# Nanobody design against a Gemmatimonadota TonB-dependent receptor-like beta-barrel domain-containing protein

Target sequence: MVDTIPFTGTPRLTNIDFAVNFRTPRFQHFSANGFVIVGRDDNFFEWAPANIAIGTFELEWRPSEQLRVGVLYNHQQYIRPNDGSTVGLRRVPRLKLEYQITRAIFVRFVGQYDAETRDSLRDNSRTEDPILIRNPTTGVFERTTRRVRNTLQVDWLFSFRPTPGTVVFAGYGSTLSEEGAFRFTGLERRRDGFFVKLSYLFRV

Starting nanobody, numbered sequentially like the target: EVKLVESGGGLVQPGGSLRLSCAASGSTFRFNTMGWYRQTPGKQRDLVADITYFGLTEYGDSVKGRFTISRDNTKNTVYLQMNSLKPEDTAVYYCYGLLEYEGFYWGQGTQVTVSS

All structures and effects on binding were computed, and none was measured in an experiment.

## The nanobody's CDR loops

Trial 1 combined Phe54→Leu in CDR2 with Glu100→Leu in CDR3, and modelling suggested far poorer binding than for the starting design. Phe54 had rested against the target's Gln66, Arg68, Glu98, Gln100 and Phe106, while Glu100 had formed a salt bridge with target Arg108. The variant could not be placed reliably, and either the lost ring or the lost charge could have been responsible.

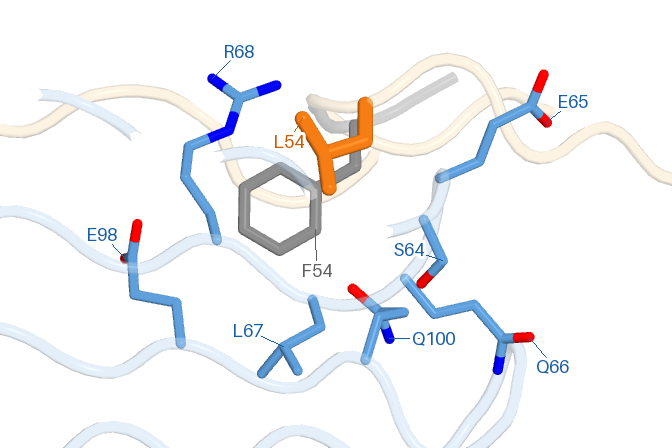
Phe54→Leu overlaid on the earlier pose near target Gln66, Arg68, Glu98 and Gln100, with the old side chain gray, the new one orange and target residues blue. Only one of the repeated predictions is pictured each time, with dashes for its possible hydrogen bonds; the description keeps to bonds found in a majority of the models.

In trial 2, the complex bearing Thr33→Val in CDR1 was likely tighter than the starting one. Threonine had only grazed target Arg161, whereas valine packed against it, probably because a methyl suited the arginine's hydrocarbon stem better than a hydroxyl did. Framework contacts also shifted, with the binder's Gln39 gaining a hydrogen bond to the backbone of target Val204. This became the best design so far.

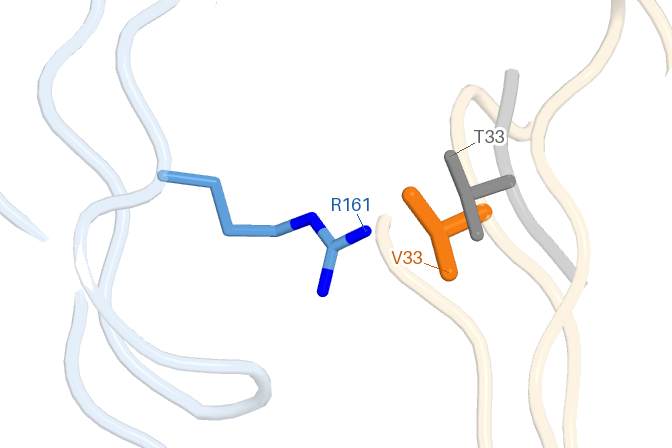
Thr33→Val beside target Arg161.

Trial 3 made two swaps, Leu56→Gln in CDR2 and Tyr101→Trp in CDR3, and the predicted outcome was a steep decline in binding. Leu56 had touched the target's Gln66, Gln100, Thr102 and Arg103, but glutamine kept only Gln100, adding a hydrogen bond to its backbone. Tryptophan retained target Leu157 and Phe195 and reached Phe169, yet lacked the tyrosine's hydrogen bond to Arg108. The two effects could not be separated.

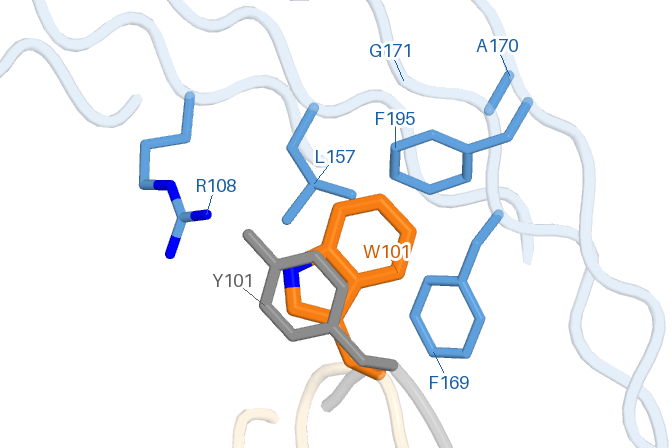
Tyr101→Trp among target Arg108, Leu157, Phe169 and Phe195.

With Phe54→Asn and Glu102→Leu in trial 4, affinity was expected to fall sharply. No dependable binding arrangement emerged. Glu102, in CDR3, had only skirted the target's Phe169, Lys197 and Ser199, so replacing the well-packed Phe54 ring with a small amide seemed the likelier cause, although neither swap was tested alone.

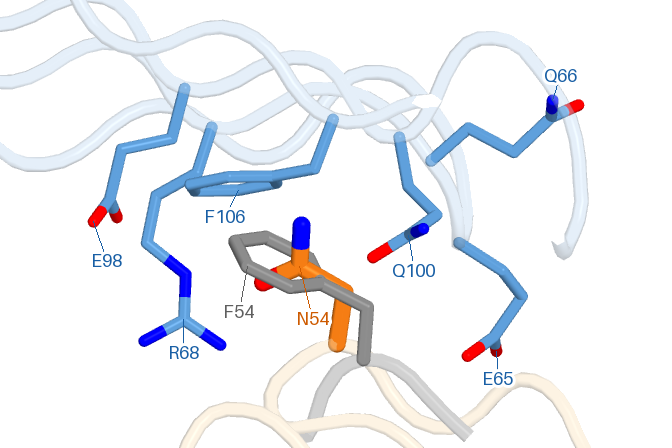
Phe54→Asn near target Gln66, Arg68, Glu98, Gln100 and Phe106.

Predicted binding under Phe54→Tyr and Tyr101→Ser, in trial 5, was severely impaired. Tyr54 kept most of the phenylalanine's neighbors and hydrogen-bonded to target Glu98. Ser101 kept a backbone hydrogen bond to target Lys197 and contact with Leu157, but lost Phe195 and Arg108. Those losses may have dominated, though the added hydroxyl at 54 could also have carried a cost.

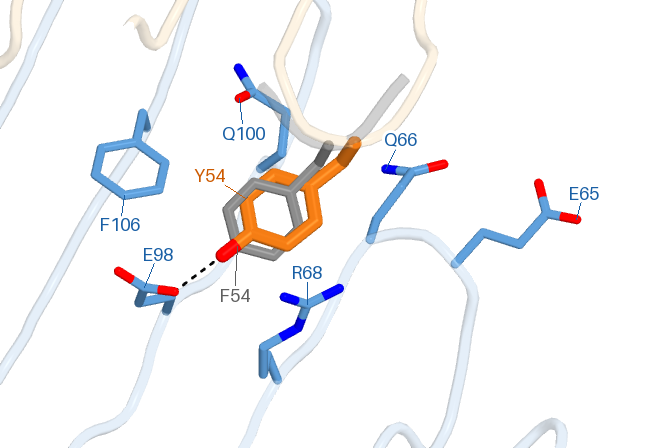
Phe54→Tyr near target Glu65, Gln66, Arg68, Glu98, Gln100 and Phe106.

The binder in trial 6 carried Phe54→Asp alone and, in the model, greatly underperformed the best design so far. It bound in a different orientation, with Asp54 making no lasting target contact. A short carboxylate presumably could not replace the ring's broad packing, and target Glu98 may have repelled it.

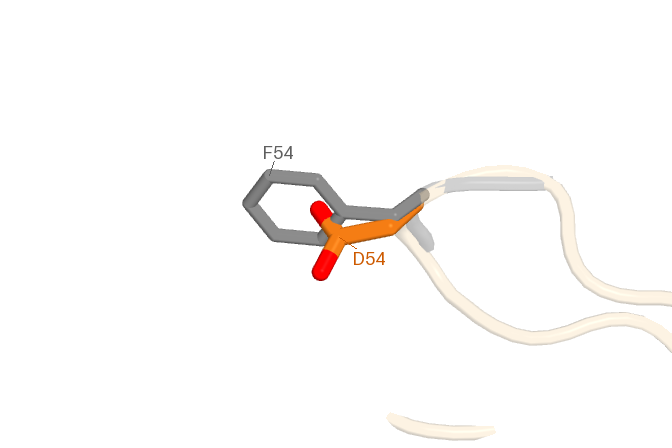
Phe54→Asp, with the old binder overlaid on the new pose and no target residue close enough to draw.

## The target's charged strands and Arg161

Modelling Arg30→Glu in CDR1, in trial 7, suggested poorer binding. Arg30 had formed a salt bridge with target Glu98, despite lying near the like-charged Arg108. Glutamate paired with target Arg68 instead, while the binder's Phe54 lost target Phe106 and its Leu56 lost Gln66. The new salt bridge apparently did not make up for the old one and the disturbed packing.

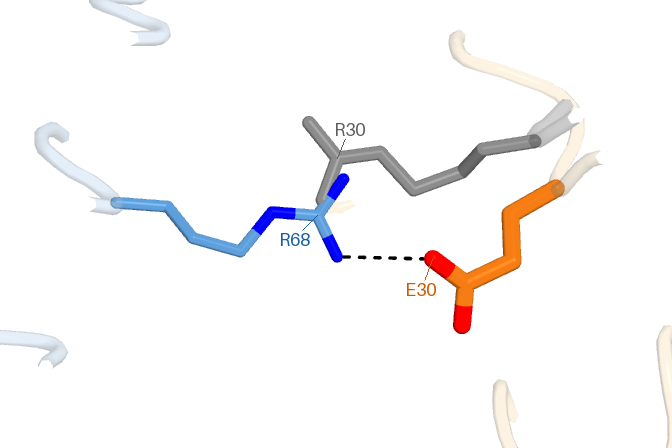
Arg30→Glu beside target Arg68, with the old binder overlaid on the new pose.

In trial 8, the complex with Asn32→Asp and Val33→Phe was likely looser than with the best design so far. Position 32 remained at the fringe of the target's Ser159 and Phe169. Phe33 reached target Arg103 as well as Arg161, but the binder's Leu56 lost target Gln100 and Thr102. The bulky ring may have displaced CDR2, although the new charge could also have mattered.

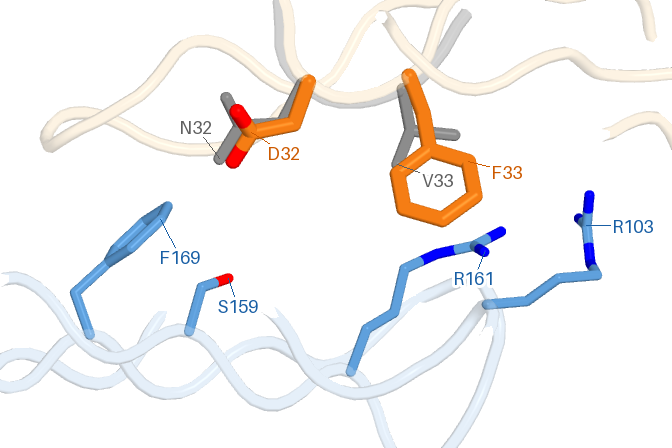
Val33→Phe and Asn32→Asp near target Arg103, Ser159, Arg161 and Phe169.

Trial 9 introduced Tyr101→Asp, and computed binding dropped substantially. Aspartate kept the backbone hydrogen bond to target Lys197 and touched Phe169, but gave up Leu157, Phe195 and the hydrogen bond to Arg108. Tyrosine probably fitted because it offered both a ring for the hydrophobic patch and a hydroxyl for the arginine, a combination that tryptophan, serine and aspartate all failed to reproduce.

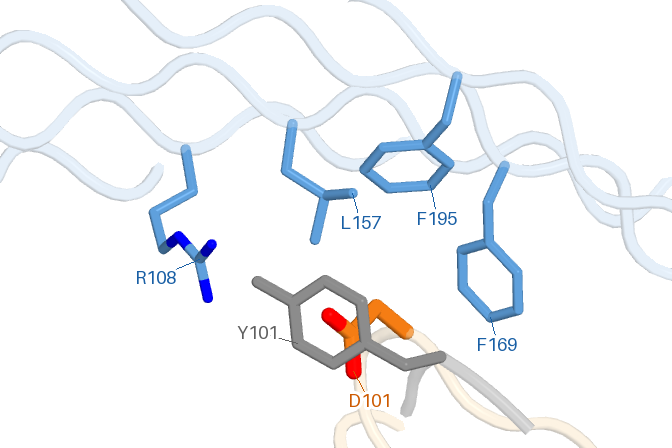
Tyr101→Asp among target Arg108, Leu157, Phe169 and Phe195.

Given Asp50→Leu and Leu56→Lys, both in CDR2, affinity in trial 10 was predicted to decrease greatly. The model found no convincing placement for this variant. Leucine could not maintain Asp50's salt bridge to target Arg161, and lysine put a positive charge at a position bordering target Arg103. Either swap might have been enough.

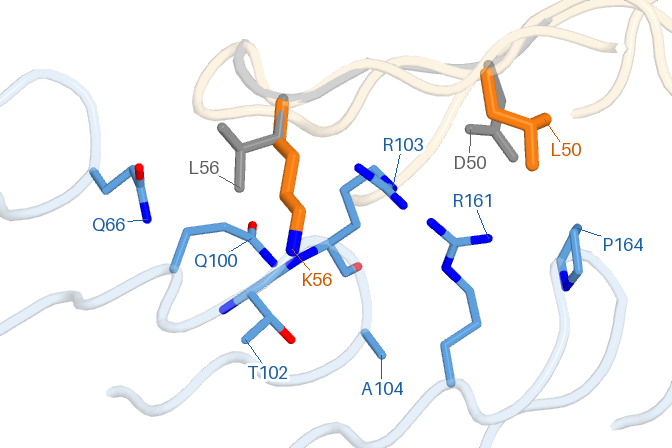
Leu56→Lys and Asp50→Leu overlaid on the earlier pose near target Gln100, Thr102, Arg103 and Arg161.

Modelled binding under Leu98→Gln in CDR3, in trial 11, was impaired. Both side chains lay against the target's Val167 and Phe169, so the contacts alone did not explain the result. Partly burying a polar amide against these hydrophobic residues plausibly cost more than burying leucine.

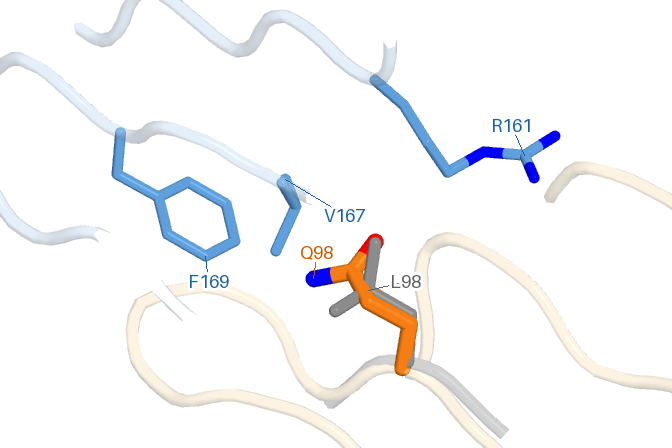
Leu98→Gln near target Arg161, Val167 and Phe169.

The trial 12 binder, carrying Arg30→His, was predicted to fall far short of the best design so far. Its position on the target was too uncertain to read contacts from. Histidine is shorter than arginine and mostly uncharged, so it probably could not sustain the salt bridge to target Glu98.

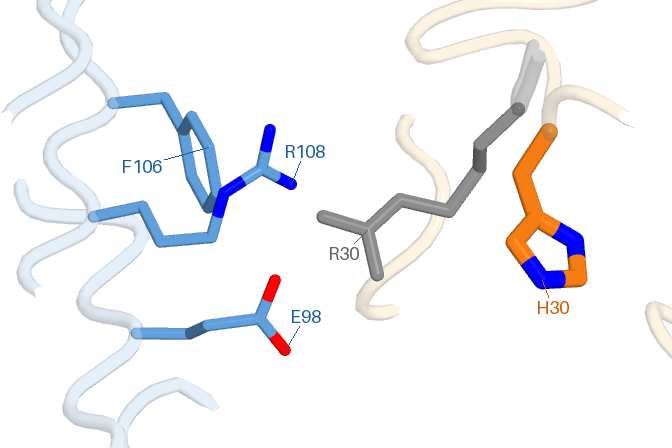
Arg30→His overlaid on the earlier pose near target Glu98, Phe106 and Arg108.

## Around the target's Val167, Leu201 and Arg103

For Phe104→Leu in CDR3, the calculations in trial 13 suggested weaker binding. Leucine still met the target's Gly165, Thr166, Val167 and Leu201, but no longer reached Ser199 or Tyr200. The binder's Tyr37 and Gln39 also lost their hold on the target's C-terminal stretch. Hydrophobicity alone seemed insufficient here without the ring's breadth.

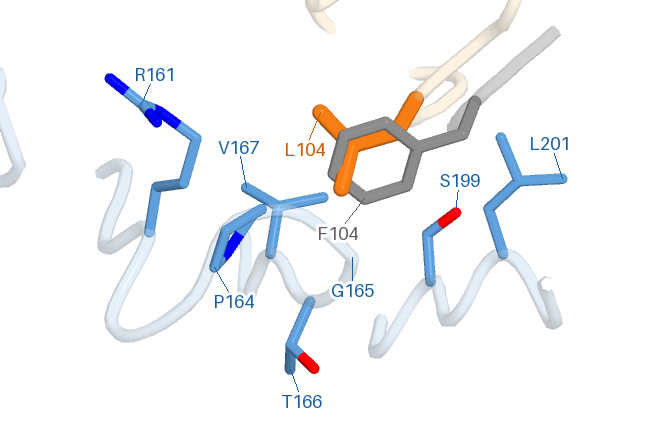
Phe104→Leu near target Gly165, Thr166, Val167, Ser199 and Leu201.

In trial 14, the complex bearing Asn32→Thr was likely about as tight as with the best design so far. Asparagine had only brushed the target's Ser159 and Phe169, and threonine made no consistent contact, so there was probably little to lose. The swap was not kept.

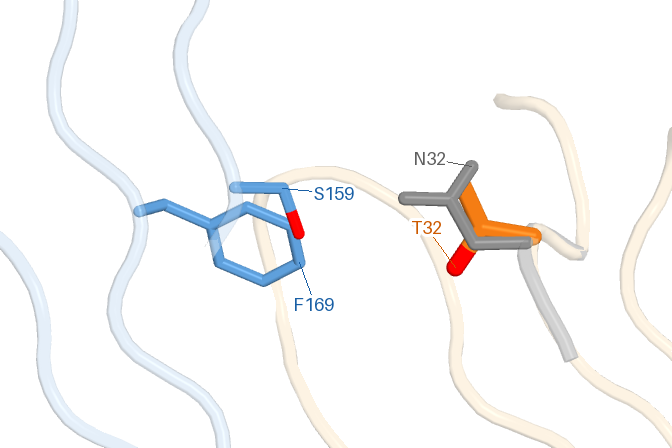
Asn32→Thr near target Ser159 and Phe169.

Trial 15 paired Glu58→Asp in CDR2 with Tyr96→Leu in CDR3, and the predicted outcome was improved binding. Glu58's salt bridge with target Arg103 gave way to packing by the shorter aspartate, and the binder's Thr57 gained a backbone hydrogen bond to that arginine. Leu96 touched target Leu201, as tyrosine had. CDR2 may have settled closer, or leucine may have fitted better, but neither swap could be credited alone. Both joined Val33 in the best design so far.

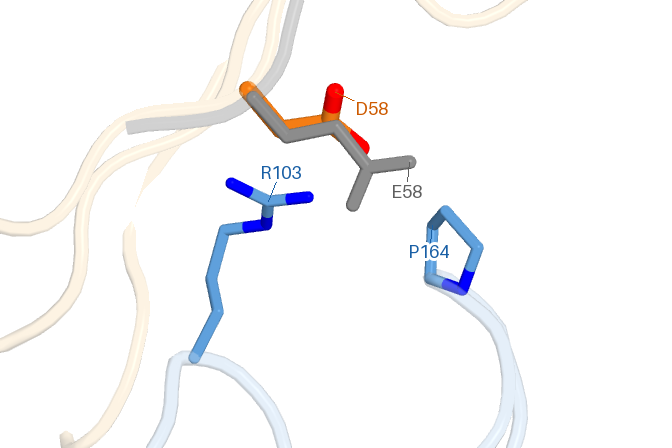
Glu58→Asp near target Arg103 and Pro164.

With Arg30→Trp and Leu96→Phe in trial 16, affinity was expected to drop steeply. No trustworthy arrangement of the complex was obtained. Tryptophan could not form Arg30's salt bridge with target Glu98, in keeping with the earlier swaps there, while the effect of a ring at 96, beside target Leu201, remained unresolved.

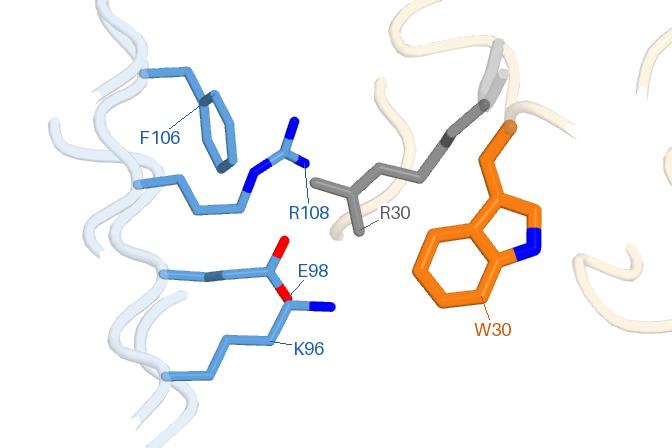
Arg30→Trp overlaid on the earlier pose near target Lys96, Glu98, Phe106 and Arg108.

Predicted binding under Leu56→Phe, in trial 17, was essentially preserved. Phenylalanine covered the same target residues as leucine: Gln66, Gln100, Thr102 and Arg103. This site seemed to accept either nonpolar shape without rewarding the extra bulk, and Leu56 was retained.

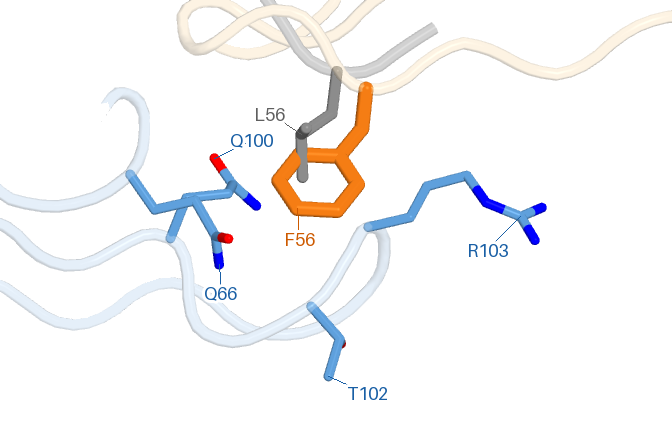
Leu56→Phe among target Gln66, Gln100, Thr102 and Arg103.

## The whole interface

The best design overall came from trial 15 and carried Thr33→Val, Glu58→Asp and Tyr96→Leu. It was predicted to bind far better than the starting nanobody, with moderate confidence in the modelled interface.

Final sequence: EVKLVESGGGLVQPGGSLRLSCAASGSTFRFNVMGWYRQTPGKQRDLVADITYFGLTDYGDSVKGRFTISRDNTKNTVYLQMNSLKPEDTAVYYCLGLLEYEGFYWGQGTQVTVSS

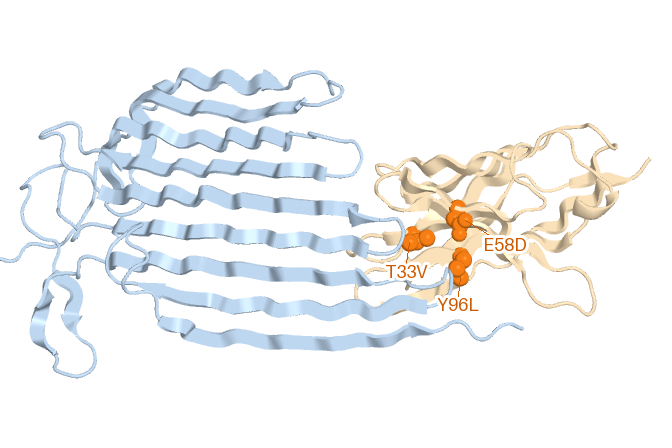
The final complex, with the target pale blue, the binder pale orange and side chains that differ from the start as orange spheres.

The predictions favored three aromatic anchors on the binder: Phe54 on the target's patch around Gln100 and Phe106, Tyr101 spanning target Leu157, Phe195 and Arg108, and Phe104 across target Val167 and Ser199. They also favored a long, positive side chain at 30 to meet target Glu98, and nonpolar ones at 33 and 98, with valine against target Arg161 and leucine against Val167 and Phe169.

Binder Asp58 and Leu96 were favored as a pair. Leucine or phenylalanine served at 56, and peripheral position 32 tolerated threonine. The salt bridges from binder Asp50 to target Arg161 and from binder Glu100 to target Arg108 looked worth keeping, though each was only removed alongside another swap.

The predictions argued against shrinking the aromatic anchors, removing the positive charge at 30, or putting polar groups on the target's hydrophobic patches. Paired swaps also cautioned, less firmly, against bulk at 33 and polar or positive side chains at 56.